# Side-chain substitutions in a minibinder for antibiotic biosynthesis monooxygenase

Target, antibiotic biosynthesis monooxygenase: MIAVIFEVQIQPDQQTRYLTLAEELRPLLSHVAGFISIERFQSLATEGKMLSLSWWENEYAVLQWKNHVLHAKAQQEGRESIFDFYKISIAHITREYSFKKDKDNV

Starting minibinder: SLEVMMLSRRIRRLERLRKIAEESGDTERAERLQEMVNSAKNHRAAVQMFEVAEARGIPLTKYELFLDPPGFGPEDEEELKRLFQ

Computed backbone of the complex, before any changes:
Amino acid sequence: MIAVIFEVQIQPDQQTRYLTLAEELRPLLSHVAGFISIERFQSLATEGKMLSLSWWENEYAVLQWKNHVLHAKAQQEGRESIFDFYKISIAHITREYSFKKDKDNV
Amino acid sequence: SLEVMMLSRRIRRLERLRKIAEESGDTERAERLQEMVNSAKNHRAAVQMFEVAEARGIPLTKYELFLDPPGFGPEDEEELKRLFQ
């Protein structure tokens, strides 16, 4: 199982528009082979900084999705970015421990 | 869009062919066709995401769209171009 960690600082005048776009794009992700889930988090320390955490079945699924995006819009180079900063990390999960507190039905 | 419509028609055709292979017991052909269906659906999703971004007035680069939901840097892109050829 692969975790993809995307850290981004969005230009201040693009934050609301980006978040609206990201929400609209989420349903399209359900059709991507090997994609499991995604969640976005806002930094408590830095205004306008966000983290996107996505889960994938394997590295092949991530590679295939990257390939499809590249082929879909090859002529995107040179456009100005809406991000002031980004960093991506792709990680294999070596250990996982979880707890979920279940609540009884009333 | 014309591109999404053409991809949708290709997906439907591939799905019909997969079903025929399944019903005839050709499991290997059915599996290959399922892989083609999945690939075509991924391509359509990528095209749709770019079209949605453009419609919202945020013409994201392929790096920005790649980085949400999956991402990699320009170095990975060059490697993928070599492998995909």

However plausible they look, the structures and binding effects here are computed, not measured.

## 1. A53F, R56Y, K62R, D76E

When these substitutions are modeled, the complex is destabilized, so the starting sequence remains the working design (the best so far). In helix 2, A53 originally touches target L21 and R56 pairs with target E24. K62 in helix 3 pairs with target E77, while D76 in helix 4 has no steady partner. The mutant has no reliable pose; crowding at 53 or the missing charge at 56 could be responsible.

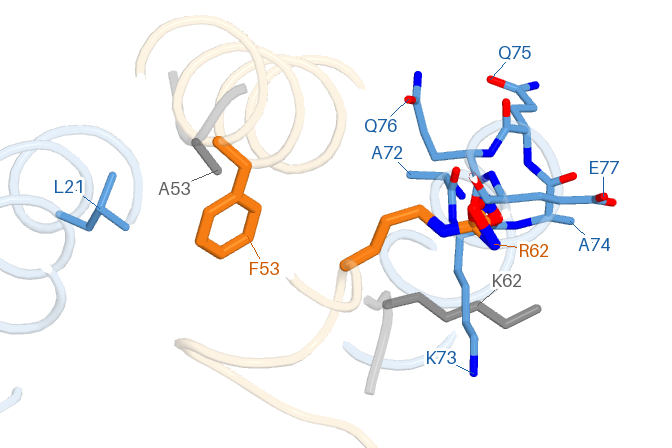
K62R and A53F with target L21 and A72 through E77, showing old side chains in gray, new ones in orange and target residues in blue. The close-ups each come from a single predicted structure, whose polar contacts are dashed; the description keeps to bonds found in a majority of the models.

## 2. V47D, V52H, L80I, F84I

This mutant's predicted affinity stays about level with the working design, and it is not adopted. In helix 2, H52 keeps valine's packing on target E24 and L25 and adds a hydrogen bond to E24, but D47 nearly loses target A72. In helix 4, I80 gives up target K66 and I84 leaves target N67. Gains and losses may cancel.

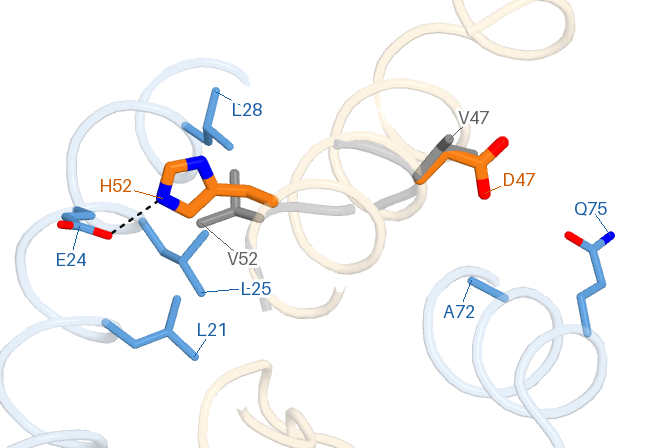
V52H and V47D with target E24, L25, L28 and A72.

## 3. K62P

Once K62P is in the sequence, affinity is expected to be lower, and lysine stays. It packs on target L70 and forms a salt bridge with target E77, whereas the mutant cannot be placed with confidence. Proline lacks that reach and charge, and may also distort helix 3.

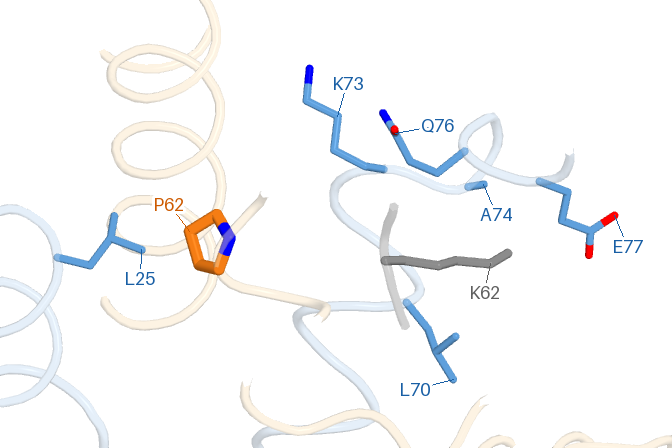
K62P, overlaid on the earlier pose, with target L70, K73, A74 and E77.

## 4. N42T, I58N, Y63K, F84Q

In the model, this set appears to boost binding, and it becomes the working design. T42 in helix 2 keeps asparagine's hydrogen bond to the target A33 backbone and trades packing on target V32 for W65, which plausibly suits its methyl group. Loop residue 58 exchanges packing on target R17, L21 and I82 for a backbone hydrogen bond to R79. Position 63 has no steady contact either way, and 84 loses target N67. No substitution can be credited individually.

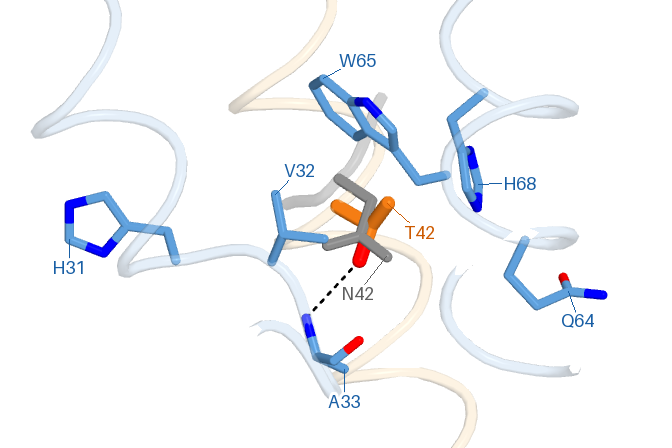
N42T with target V32, A33, W65 and H68.

## 5. F66M, L67A, F72L, G73E

These substitutions, placed in the working design, favorably shift predicted binding and are carried forward. In helix 3, M66 adds target K66 to its V69 contact, while A67 keeps target F6 and swaps Y86 and I88 for F83. In the following loop, L72 settles on target K66 and L70, where phenylalanine only grazed I88, and E73 newly brushes target Y86 and I88. Smaller or more flexible hydrophobic side chains may let this segment seat better.

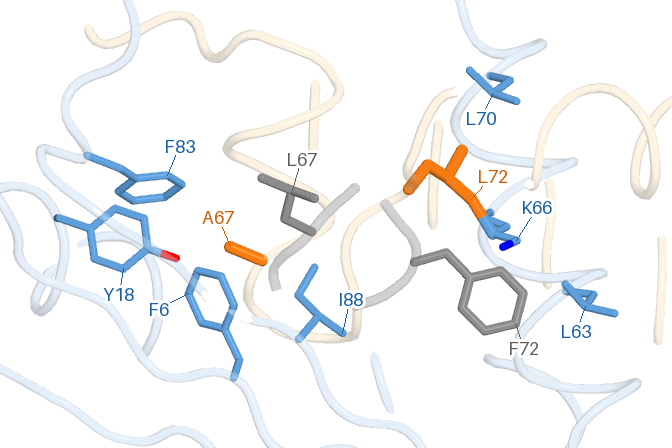
L67A and F72L with target F6, K66, L70, F83 and I88.

## 6. M49V, N58Y, E64Y, P69L

Modeling this combination strongly destabilizes the complex, and it is dropped. Shortening M49 in helix 2 loses target L29 and W65. Y64 in helix 3 forfeits glutamate's salt bridge to target R79 and hydrogen bond to the I82 backbone. In the loops, Y58 gains target L21 but loses a hydrogen bond to R17, and L69 loses target L29. Thinner packing and lost polar anchors probably both contribute.

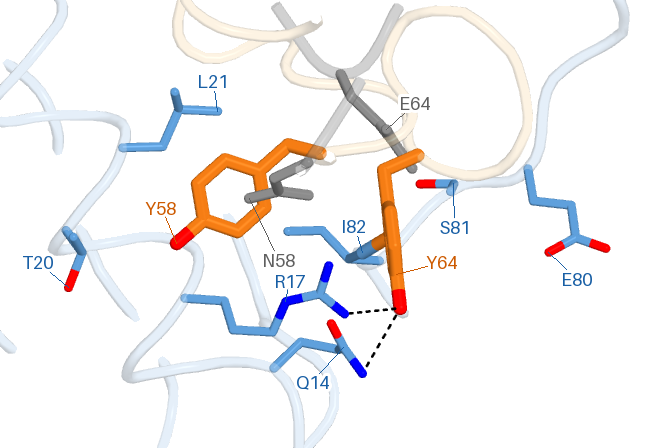
E64Y and N58Y, with the old binder overlaid on the new pose, near target R17, L21 and I82.

## 7. Q48Y, L65I, P69F, G71K

This mutant's modeled affinity sinks far below the working design, so nothing is kept. Y48 in helix 2 packs on target L28 as glutamine did, while I65 in helix 3 loses leucine's faint contact with target L25 and V69. In the loop, 71 remains without a partner, and F69 leaves proline's site on target L29 and W65 to graze I88. Vacating that hydrophobic patch may be costly, but which substitution causes the move is unclear.

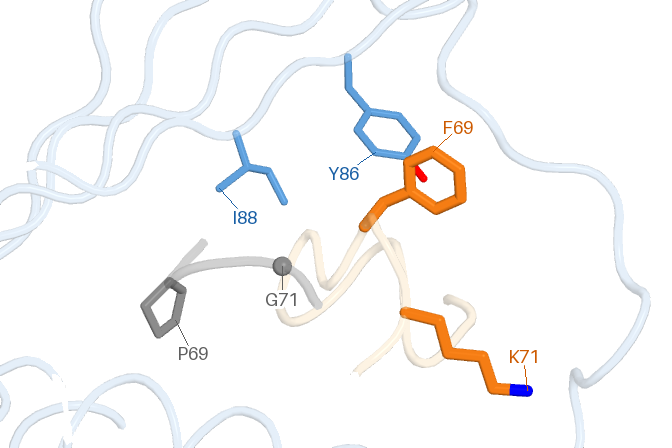
P69F and G71K, with the old binder overlaid on the new pose, near target Y86 and I88.

## 8. L65W

With L65W in helix 3, predicted affinity is lower, and leucine stays. Tryptophan packs on target L25, which leucine only skims, but binder E64 loses packing on target I82 and binder M66 loses target V69. Despite new contacts elsewhere, the large ring may displace its neighbors.

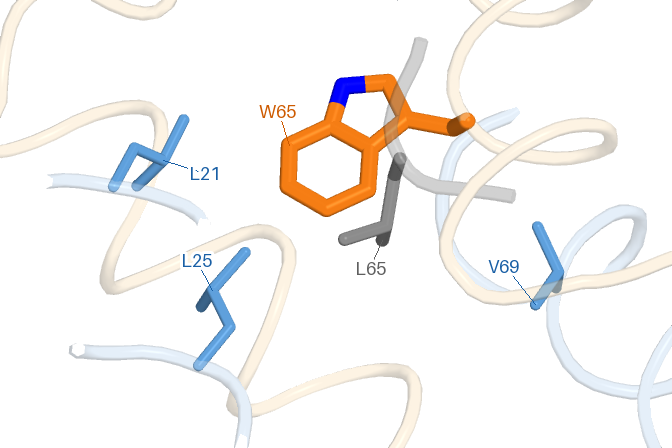
L65W with target L21, L25 and V69.

## 9. E54W

By the calculation, E54W appears to compromise binding severely, and it is discarded. Glutamate in helix 2 rests against target Q75, while the mutant has no dependable pose. A bulky aromatic probably fits poorly at this polar spot.

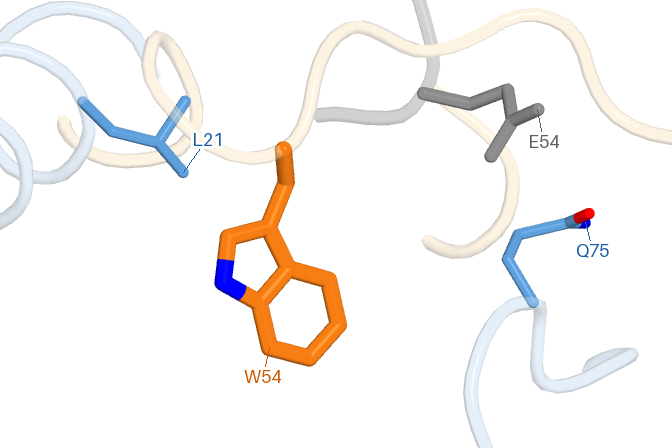
E54W, overlaid on the earlier pose, with target L21 and Q75.

## 10. H43I, L80F

This pair shifts predicted binding very unfavorably and is not kept. H43 in helix 2 hydrogen-bonds to target H68 and packs on H71 and A72; L80 in helix 4 lies on target K66, N67 and L70. No convincing complex emerges for the mutant. Isoleucine cannot supply that hydrogen bond, though added bulk at 80 could also matter.

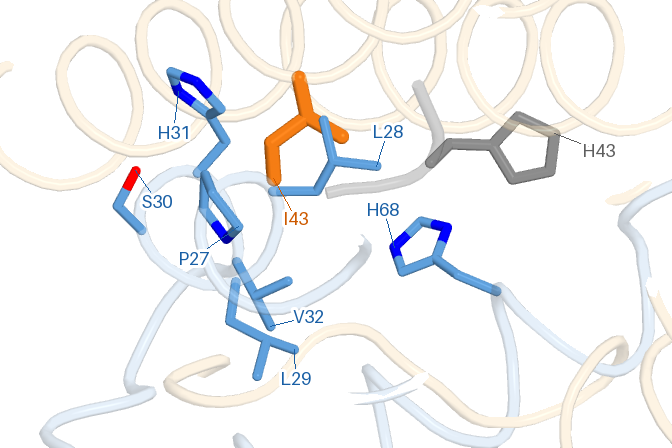
H43I, overlaid on the earlier pose, with target L28, H31, V32 and H68.

## 11. T42I, A53L, E54Q, A67W

When this set is modeled, the complex is greatly destabilized, leaving the working design unchanged. Beforehand, T42 hydrogen-bonds to the target A33 backbone, A53 touches target L21, E54 meets target Q75, and A67 sits against target F6 and F83. The mutant's placement is uncertain. Removing the threonine hydroxyl or enlarging either helical alanine might explain the loss.

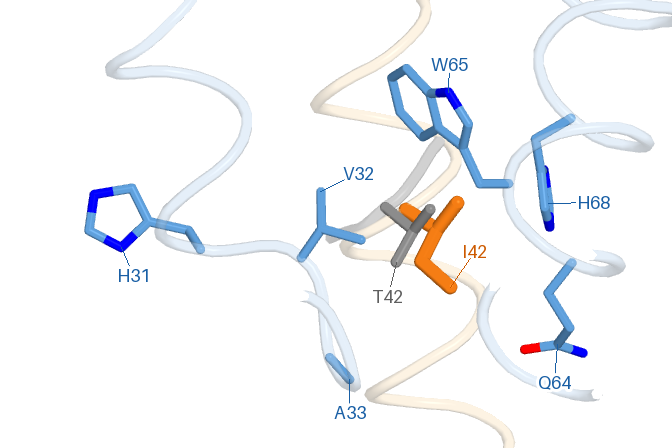
T42I with target V32, A33, W65 and H68.

## 12. E64K

The E64K mutant's computed affinity falls far below the working design, so glutamate stays. From helix 3, it pairs with target R79 and hydrogen-bonds to the target I82 backbone. Lysine yields no trustworthy pose, probably because reversing the charge turns attraction to arginine into repulsion.

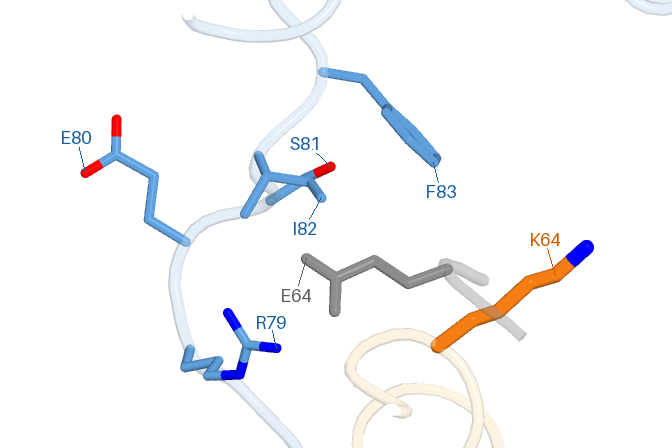
E64K, overlaid on the earlier pose, with target R79, I82 and F83.

## 13. R56K, A67V

Once both are present, affinity is expected to drop, and neither is retained. K56 in helix 2 preserves the salt bridge to target E24, and V67 in helix 3 adds target Y86 and I88 to F6 and F83. The contacts do not readily explain the loss, although binder E79 now approaches the like-charged target E59, and valine suits helices less well than alanine.

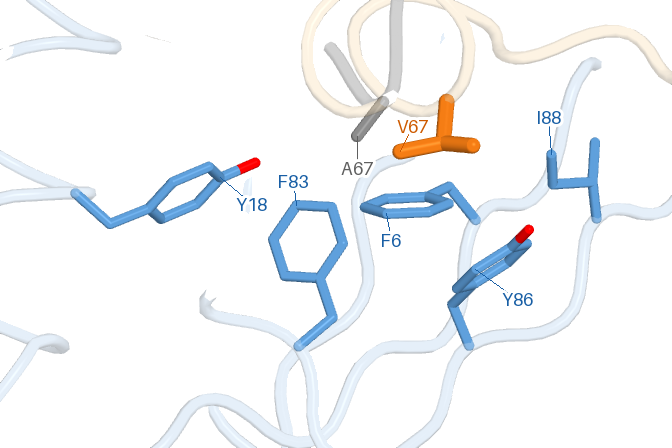
A67V with target F6, Y18, F83, Y86 and I88.

## 14. K41E, M49Y, L60I, A67V

In the prediction, these substitutions badly weaken binding, and they are dropped. Originally K41 grazes target H31, loop residue L60 packs on target L21, and A67 touches target F6 and F83. M49 in helix 2 nestles among target L25, L28, L29 and W65. No pose is reliable afterward. A rigid, polar-tipped tyrosine may misfit methionine's site, but it is not tested alone.

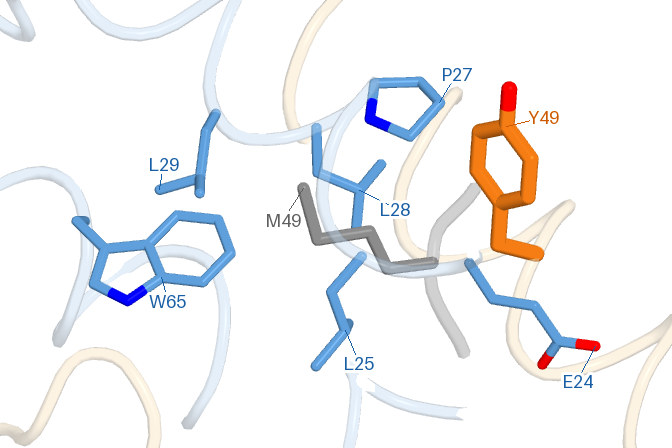
M49Y with target L25, L28, L29 and W65.

## 15. N38H, N58H, D68K, Q84D

Placed in the working design, this group sharply reduces predicted binding and is rejected. The pose shifts. D68 in helix 3 had a salt bridge to target R40 and hydrogen bonds to Y18 and S52; lysine, perhaps repelled by R40, merely brushes target K66 and I88. H58 loses target R17, D84 loses hydrogen bonds to target N67 and H71, and position 38 still only skims target A33.

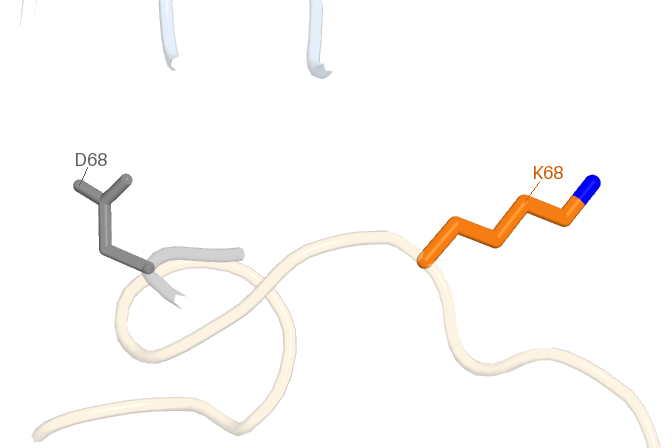
D68K, with the old binder overlaid on the new pose and no target residue close enough to draw.

## 16. H43Y

When H43Y is modeled, the complex is heavily destabilized, so histidine stays in helix 2. Tyrosine still packs on target H68 and A72 but loses H71 and the hydrogen bond to H68. Together with the H43I mutant, this suggests that histidine's compact, hydrogen-bonding ring matters here.

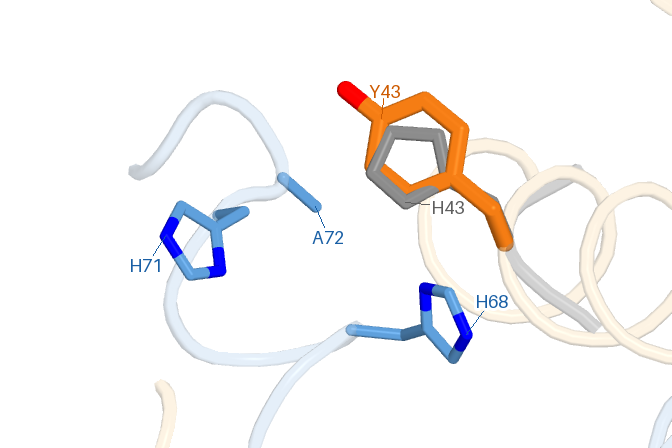
H43Y with target H68, H71 and A72.

## 17. D68I, P69F

This mutant's predicted affinity rises above the working design, which it replaces. I68 gives up aspartate's salt bridge to target R40, instead packing on target Y18, L21 and A22 and hydrogen-bonding to R40 through its backbone. Loop residue F69 keeps proline's contacts with target L29 and W65, and adds A22, L25 and a backbone hydrogen bond to W65. Better hydrophobic burial probably outweighs the lost charge pair. P69F sat elsewhere in mutant 7, so its effect seems to depend on its neighbors.

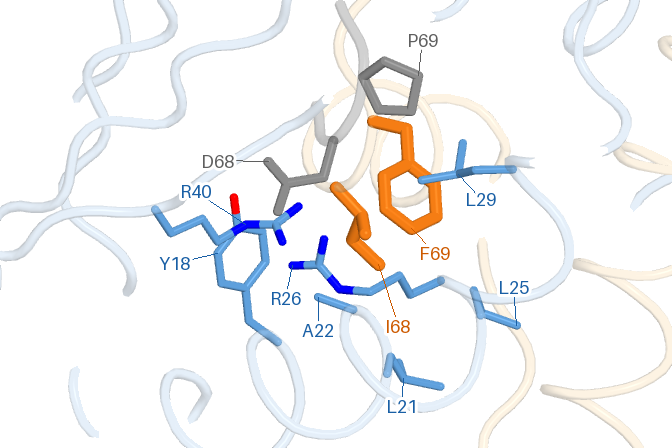
P69F and D68I with target Y18, L21, A22, L25, L29 and R40.

## 18. E54D

Once E54D is in helix 2, predicted affinity is higher, and it joins the working design. Aspartate touches target Q75 just as glutamate does. Farther away, binder L72 gains target F6 and F83 and binder G71 gains a backbone hydrogen bond to target K66, while some other packing is lost. The shorter side chain may allow subtle reseating, but the local contact does not explain the gain.

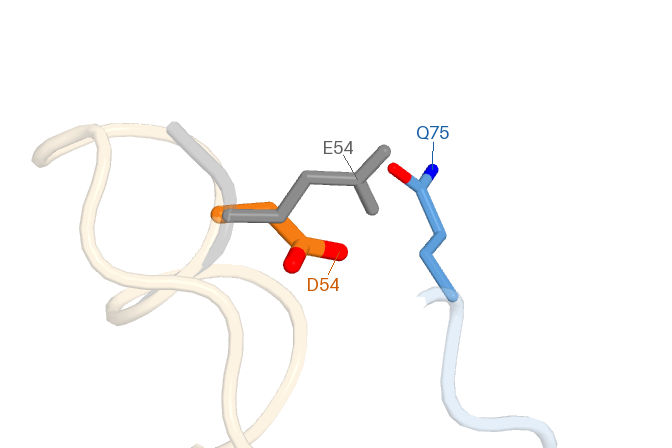
E54D with target Q75.

## 19. E64Q, I68L, D76E, E77D

According to the model, this set compromises binding severely, and it is not kept. In helix 3, Q64 still packs on target I82 but loses the salt bridges to R17 and R79, while L68 reproduces isoleucine's contacts. In helix 4, E76 loses the salt bridge to target K66 and D77 the hydrogen bond to target Y86. Even conservative swaps apparently fail when polar contacts depend on charge or reach.

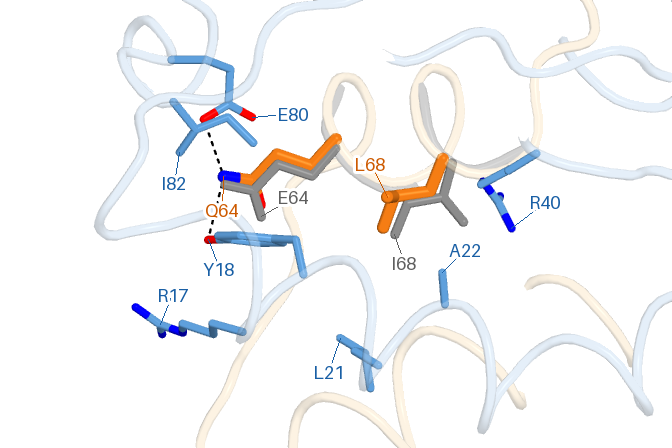
I68L and E64Q with target R17, Y18, A22, R40 and I82.

## What the predictions favor

The best design is mutant 18, which also carries the substitutions from mutants 4, 5 and 17. It is predicted to bind far better than the start, with a confidently modeled interface.

Final sequence: SLEVMMLSRRIRRLERLRKIAEESGDTERAERLQEMVNSAKTHRAAVQMFEVADARGNPLTKKELMAIFPGLEPEDEEELKRLQQ

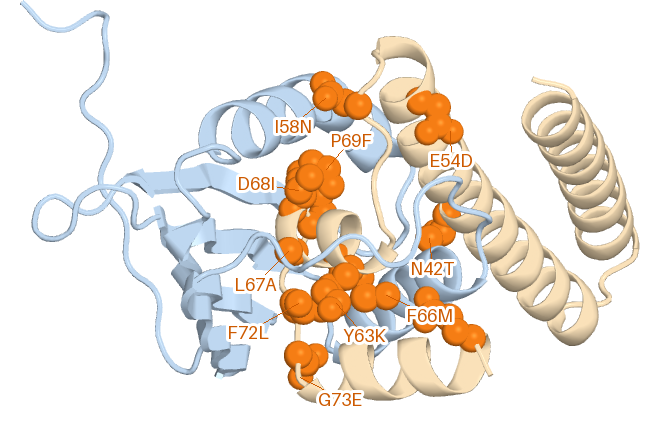
The whole final complex, with the target pale blue, the binder pale orange and side chains that differ from the start as orange spheres.

The predictions favor well-fitted hydrophobic side chains on the target patch formed by Y18, A22, L25, L28, L29 and W65, supplied here by binder M49, I68 and F69. Binder A67 and L72 cover target F6 and F83. Much of this evidence comes from combined substitutions, so individual contributions remain uncertain.

Around that core, they favor specific polar partners. The best-supported binder positions, each tested alone, are an acid at 64 facing target R17 and R79, histidine at 43 against target H68, a short acid at 54 beside target Q75, and lysine over proline at 62. Binder T42, R56, D76 and E77 add polar contacts with target A33, E24, K66 and Y86, respectively.

They disfavor a positive charge at binder position 64, and probably at 68, both near target arginines. They also disfavor larger aromatics at 43, 54 and 65, and possibly any enlargement of A67. Extra contacts alone do not guarantee better predicted binding.